# Designing a minibinder against a resolvase-type recombinase domain

The target, a resolvase/invertase-type recombinase catalytic domain-containing protein from Pseudomonadota: MLKVVLDKKGEQMAAAQDSIGVVVLEPNKQLLDKLCASSERVWGQHEVLPRQTGKELALAAENLNVGLVVVRSSFQRSSALVQSTLLDLYAAGTQILVVQDTPFRVSESAWATVAGIHFLSDRATDDQLHDVLTMALVRHCMPQLNKLI

The 69-residue starting binder: MTKKEKIEKIIKEYEEGMEEITEFFFNLLEAAVEKGKSKEMIKNIAEDFKKMHKNMGKALIDQIEEVLK

The site includes a helical face (Q76, R77, L87, D88, Y90), strands (V98, I117, F119) and a loop running from D101 to S107. Two binder helices lie against it.

All structures and binding effects here are computed, not measured. Each mutant is compared with the reference, the best design so far. Substitutions are always in the binder, and residues written like F104 are the target's unless marked otherwise.

## 1. Positions 23, 28 and 52

How is binding affected by E to S at position 23, L to W at 28 and M to S at 52?

Result: Very negatively, the prediction says. Serine 23 gives up the salt bridge to R77, and serine 52 loses V114. Tryptophan reaches further than leucine, to L86, I96 and I117, but binder N27 leaves Q76, so the bulk may displace the first helix.

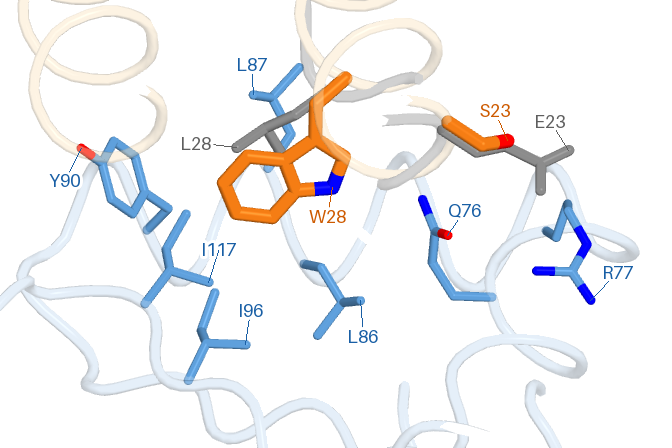
L to W at 28 and E to S at 23 near target R77, L87 and Y90, with old side chains gray, new ones orange and target residues blue. Dashes in these pictures mark polar contacts in a single prediction; the description keeps to bonds found in a majority of the models.

## 2. Positions 20, 48 and 63

Is the interaction likely to be reinforced by E to R at position 20, D to Q at 48 and Q to Y at 63?

Result: No, likely badly undermined. Arginine 20 pairs with D101 but faces the like-charged R77, its former partner. Positions 48 and 63 lose their hydrogen bonds to Y90 and the R105 backbone, and new bonds elsewhere apparently fail to compensate.

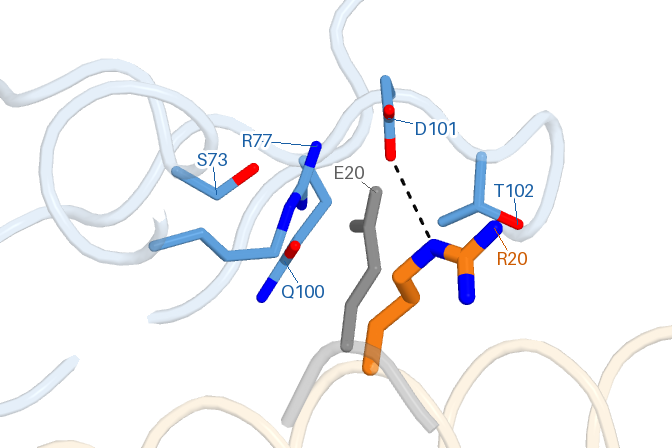
E to R at 20, with target R77, Q100 and D101.

## 3. Positions 24, 28 and 51

Is the binder worse after F to I at position 24, L to W at 28 and K to R at 51?

Result: Yes, it is predicted to bind far worse. Arginine 51 gains V114, but isoleucine cannot reach V98, I117 and F119, the hydrophobic patch that phenylalanine covered. Tryptophan 28 again coincides with binder N27 leaving Q76.

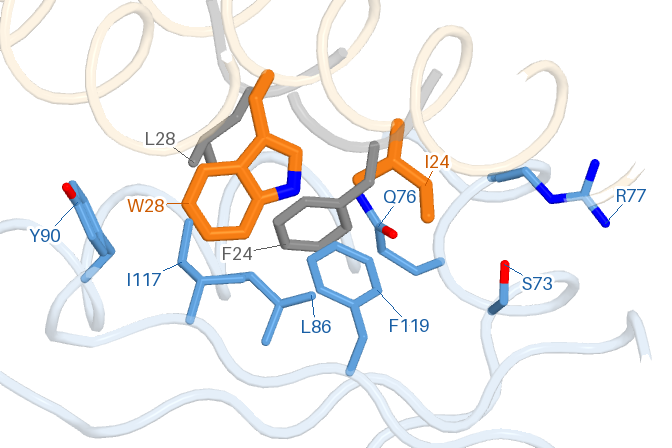
L to W at 28 and F to I at 24, with target Q76, Y90, I117 and F119.

## 4. Positions 13, 17 and 37

What happens to binding with E to D at position 13, G to A at 17 and K to R at 37?

Result: It is predicted to improve, and this mutant becomes the reference. Aspartate 13 adds a backbone hydrogen bond to T102, and arginine 37 trades contact with L87 for a salt bridge to D88. Alanine, which suits helices better than glycine, sets its methyl against T102 and F104. Any of these could contribute.

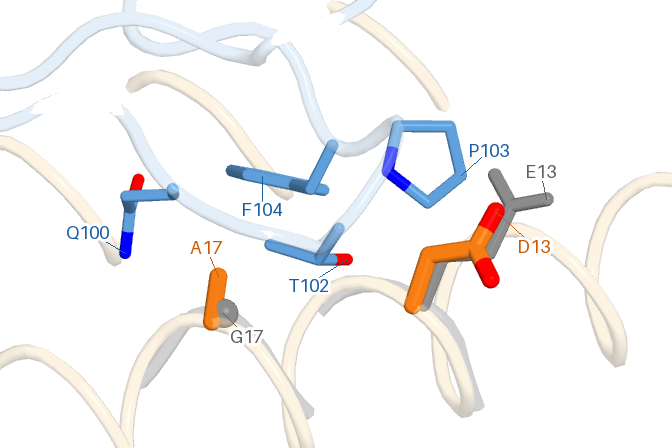
E to D at 13 and G to A at 17, with target T102, P103 and F104.

## 5. Positions 31, 56 and 66

Are A to R at position 31, M to L at 56 and E to K at 66 likely to strengthen the interaction?

Result: No, they likely weaken it. Arginine 31 exchanges L87 for a hydrogen bond to Q83, and lysine 66 only grazes E108. Leucine 56 loses F104 and V106, perhaps lacking methionine's flexible reach.

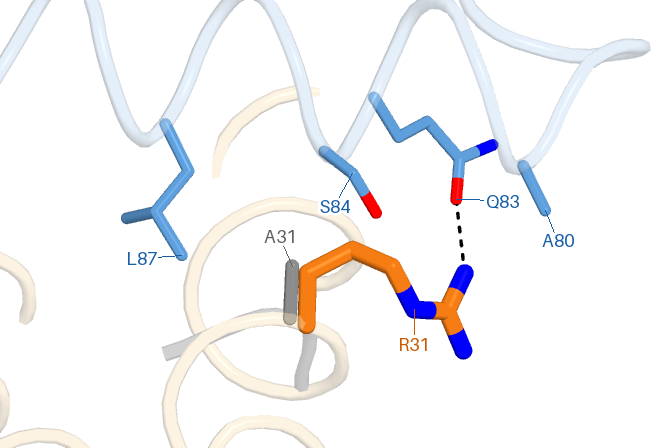
A to R at 31, with target Q83, S84 and L87.

## 6. Positions 21, 55 and 63

Does the binder fall behind after I to V at position 21, N to A at 55 and Q to N at 63?

Result: No, it is expected to bind better, and becomes the reference. Valine keeps F119, and asparagine 63 keeps the bond to the R105 backbone. Alanine 55 swaps a hydrogen bond to T113 for packing against A110 and T113, while binder D62 gains a bond to S107. Smaller side chains may let the second helix settle closer.

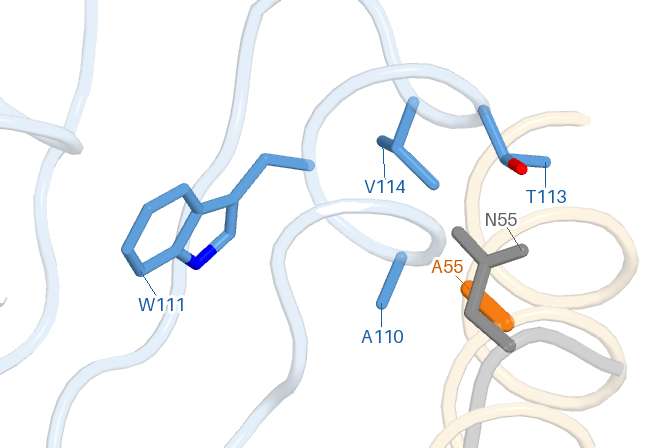
N to A at 55, with target A110 and T113.

## 7. Positions 41, 51 and 62

How does binding respond to M to R at position 41, K to R at 51 and D to S at 62?

Result: The modelled response is strongly negative. Arginine 41 scarcely meets A91, where methionine made a nonpolar contact, and serine 62 loses the hydrogen bonds to S107 and S109. Position 51 stays marginal, so the other substitutions seem likelier causes.

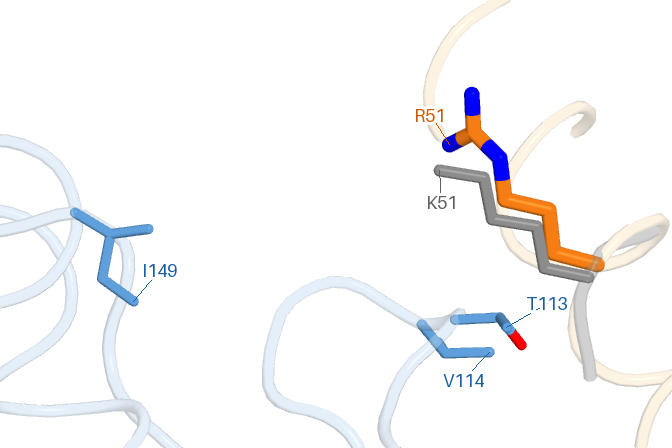
K to R at 51, with target T113 and V114.

## 8. Positions 13, 44 and 48

Is the interaction likely to gain from D to E at position 13, N to A at 44 and D to A at 48?

Result: No, it likely suffers. Glutamate 13 keeps aspartate's contacts, but the hydrogen bonds from positions 44 and 48 to Y90 vanish. Binder L28 also loses Y90, suggesting a looser hold around that ring.

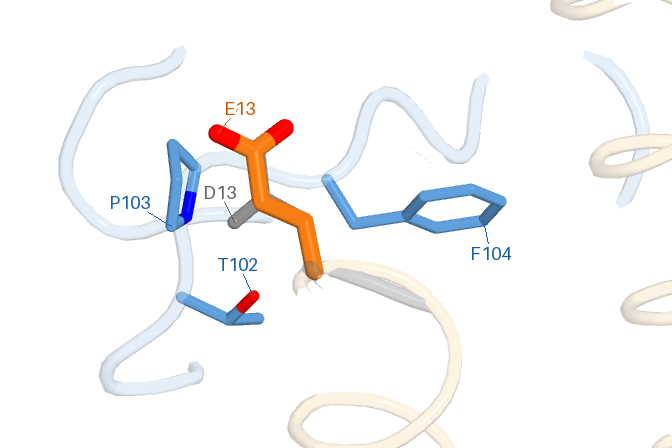
D to E at 13, with target T102, P103 and F104.

## 9. Positions 21, 27 and 60

Is this a poorer binder with V to P at position 21, N to Q at 27 and L to H at 60?

Result: Yes, far poorer in the prediction. Glutamine 27 still bonds to Q76 and proline still touches F119, but proline tends to distort helices. Histidine 60 and binder D13 and Y14 all lose F104.

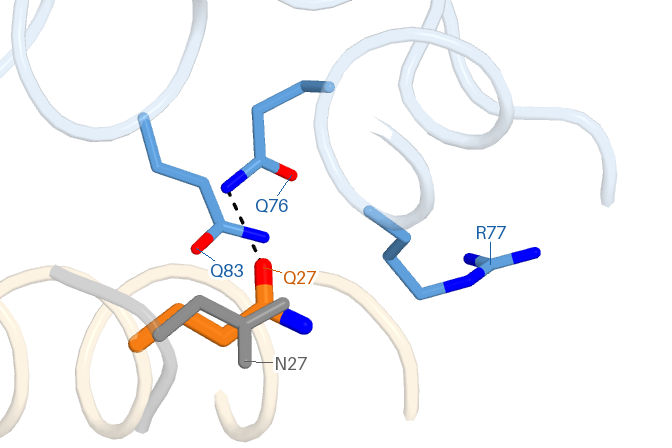
N to Q at 27, with target Q76, R77 and Q83.

## 10. Positions 9, 48 and 59

How is binding affected by K to P at position 9, D to E at 48 and A to L at 59?

Result: Predicted binding falls sharply. Glutamate 48 preserves the bond to Y90. Leucine 59 trades V106 for A110 and may crowd binder L60, which loses F104. Proline gives up only a faint contact with P103 but could disrupt the first helix.

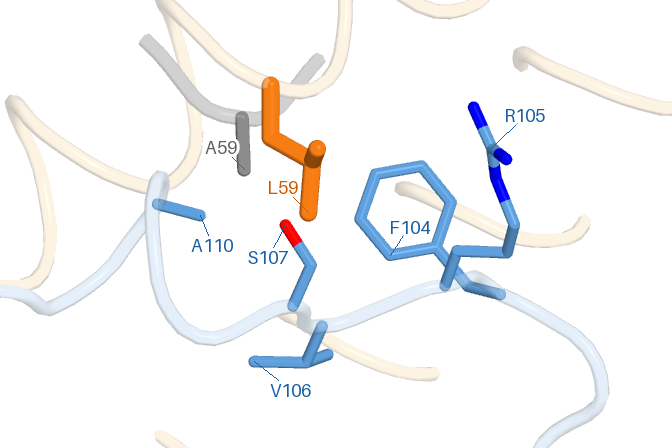
A to L at 59, with target F104, V106 and A110.

## 11. Positions 23, 25 and 37

Is the interaction likely to be reinforced by E to Q at position 23, F to W at 25 and R to I at 37?

Result: No, likely much undermined. Neutral residues at 23 and 37 cannot keep the salt bridges to R77 and D88, and tryptophan 25 exchanges F119 for Y90. Lost charge pairing and altered packing could both matter.

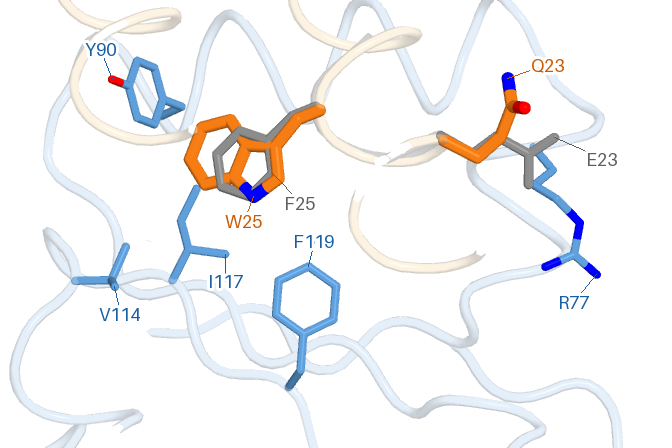
F to W at 25 and E to Q at 23, with target R77, Y90 and F119.

## 12. Positions 13, 44 and 60

Is the binder worse after D to Y at position 13, N to Y at 44 and L to Y at 60?

Result: Yes, it is computed to bind worse. Tyrosine 13 keeps the existing contacts. Tyrosine 44 rests against Y90 and L148 but drops the backbone hydrogen bond to Y90, and tyrosine 60 only brushes F104, which leucine apparently fits better.

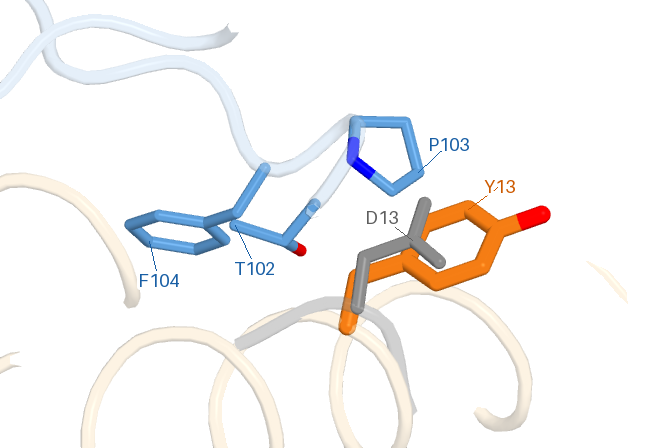
D to Y at 13, with target T102, P103 and F104.

## 13. Positions 28, 32 and 35

What do L to A at position 28, A to N at 32 and K to E at 35 do to binding?

Result: They are predicted to harm it greatly. The mutant cannot be placed reliably, so its contacts are unknown. All three original residues touched L87, and shrinking the leucine while making position 32 polar plausibly spoils that hydrophobic fit.

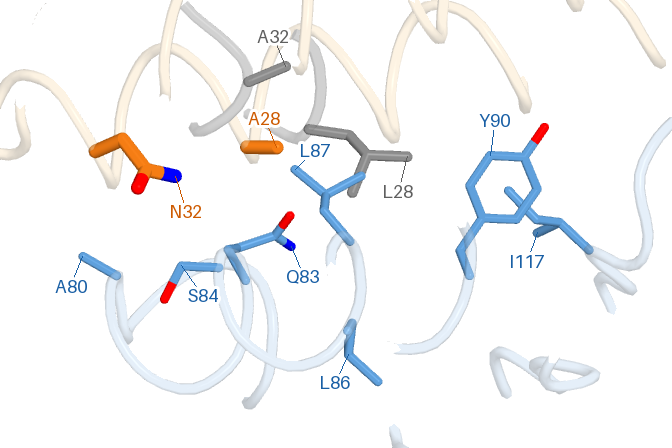
L to A at 28 and A to N at 32, with target L87 and Y90.

## 14. Positions 35, 44 and 62

Are K to E at position 35, N to E at 44 and D to E at 62 likely to strengthen the interaction?

Result: No, they likely leave it about as it is, and the reference stays. Hydrogen bonds to S84, Y90, S107 and S109 survive. Glutamate 35 replaces a salt bridge with a like charge near D88, perhaps tolerated because binder R37 still pairs there. This points toward positions 28 and 32 in the previous mutant.

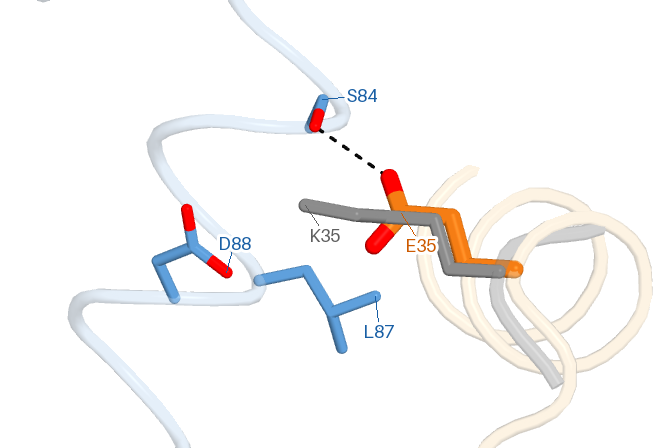
K to E at 35, with target S84, L87 and D88.

## 15. Positions 13, 24 and 37

Does the binder fall behind after D to F at position 13, F to S at 24 and R to N at 37?

Result: Yes, far behind in predicted binding, with no dependable placement on the target. Serine is probably too small and polar to cover V98, I117 and F119, and asparagine cannot form arginine's salt bridge to D88.

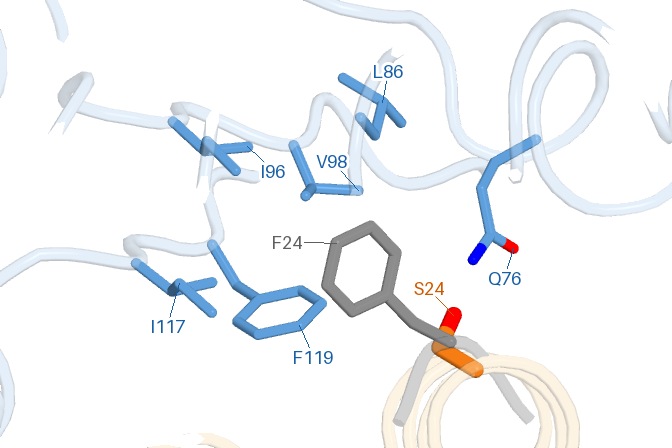
F to S at 24, overlaid on the reference's pose, with target V98, I117 and F119.

## 16. Positions 13, 24 and 60

How does binding respond to D to N at position 13, F to Q at 24 and L to Y at 60?

Result: Very negatively in the prediction, and the binding arrangement is again uncertain. Mutant 12 carried tyrosine 60 and a changed position 13 with milder harm, so suspicion falls on polar glutamine replacing the ring at 24.

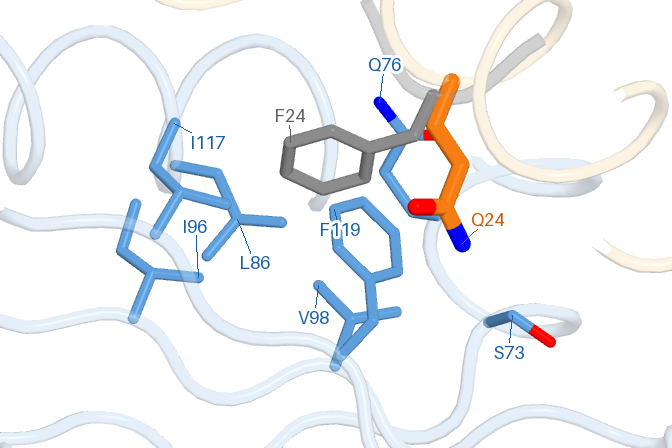
F to Q at 24, overlaid on the reference's pose, with target V98, I117 and F119.

## What the target wants

The best design is mutant 6, which also carries the substitutions of mutant 4: MTKKEKIEKIIKDYEEAMEEVTEFFFNLLEAAVEKGRSKEMIKNIAEDFKKMHKAMGKALIDNIEEVLK

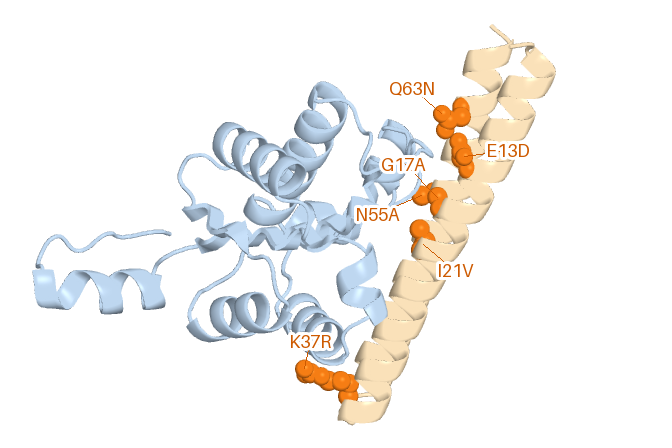
The final complex, with the target pale blue, the binder pale orange and side chains that differ from the start as orange spheres.

Because substitutions came in groups, preferences at single positions are inferences. The predictions favor a hydrophobic center: binder F24, F25, V21 and M52 around target F119, and binder L28 against target L87 and Y90. Near the target's F104 loop, they favor methionine at 56, leucine at 60 and small alanines at 17, 55 and 59.

At the edges, they favor glutamate at 23 for R77, arginine at 37 for D88, and hydrogen bonding from 48 to Y90, from 62 to S107 and S109, and from 63 to the R105 backbone. Position 35 appears tolerant of charge reversal.

The predictions argue against replacing the phenylalanine at 24, making position 28 much larger or smaller, removing the charge at 23 or 37, and putting proline in the first helix.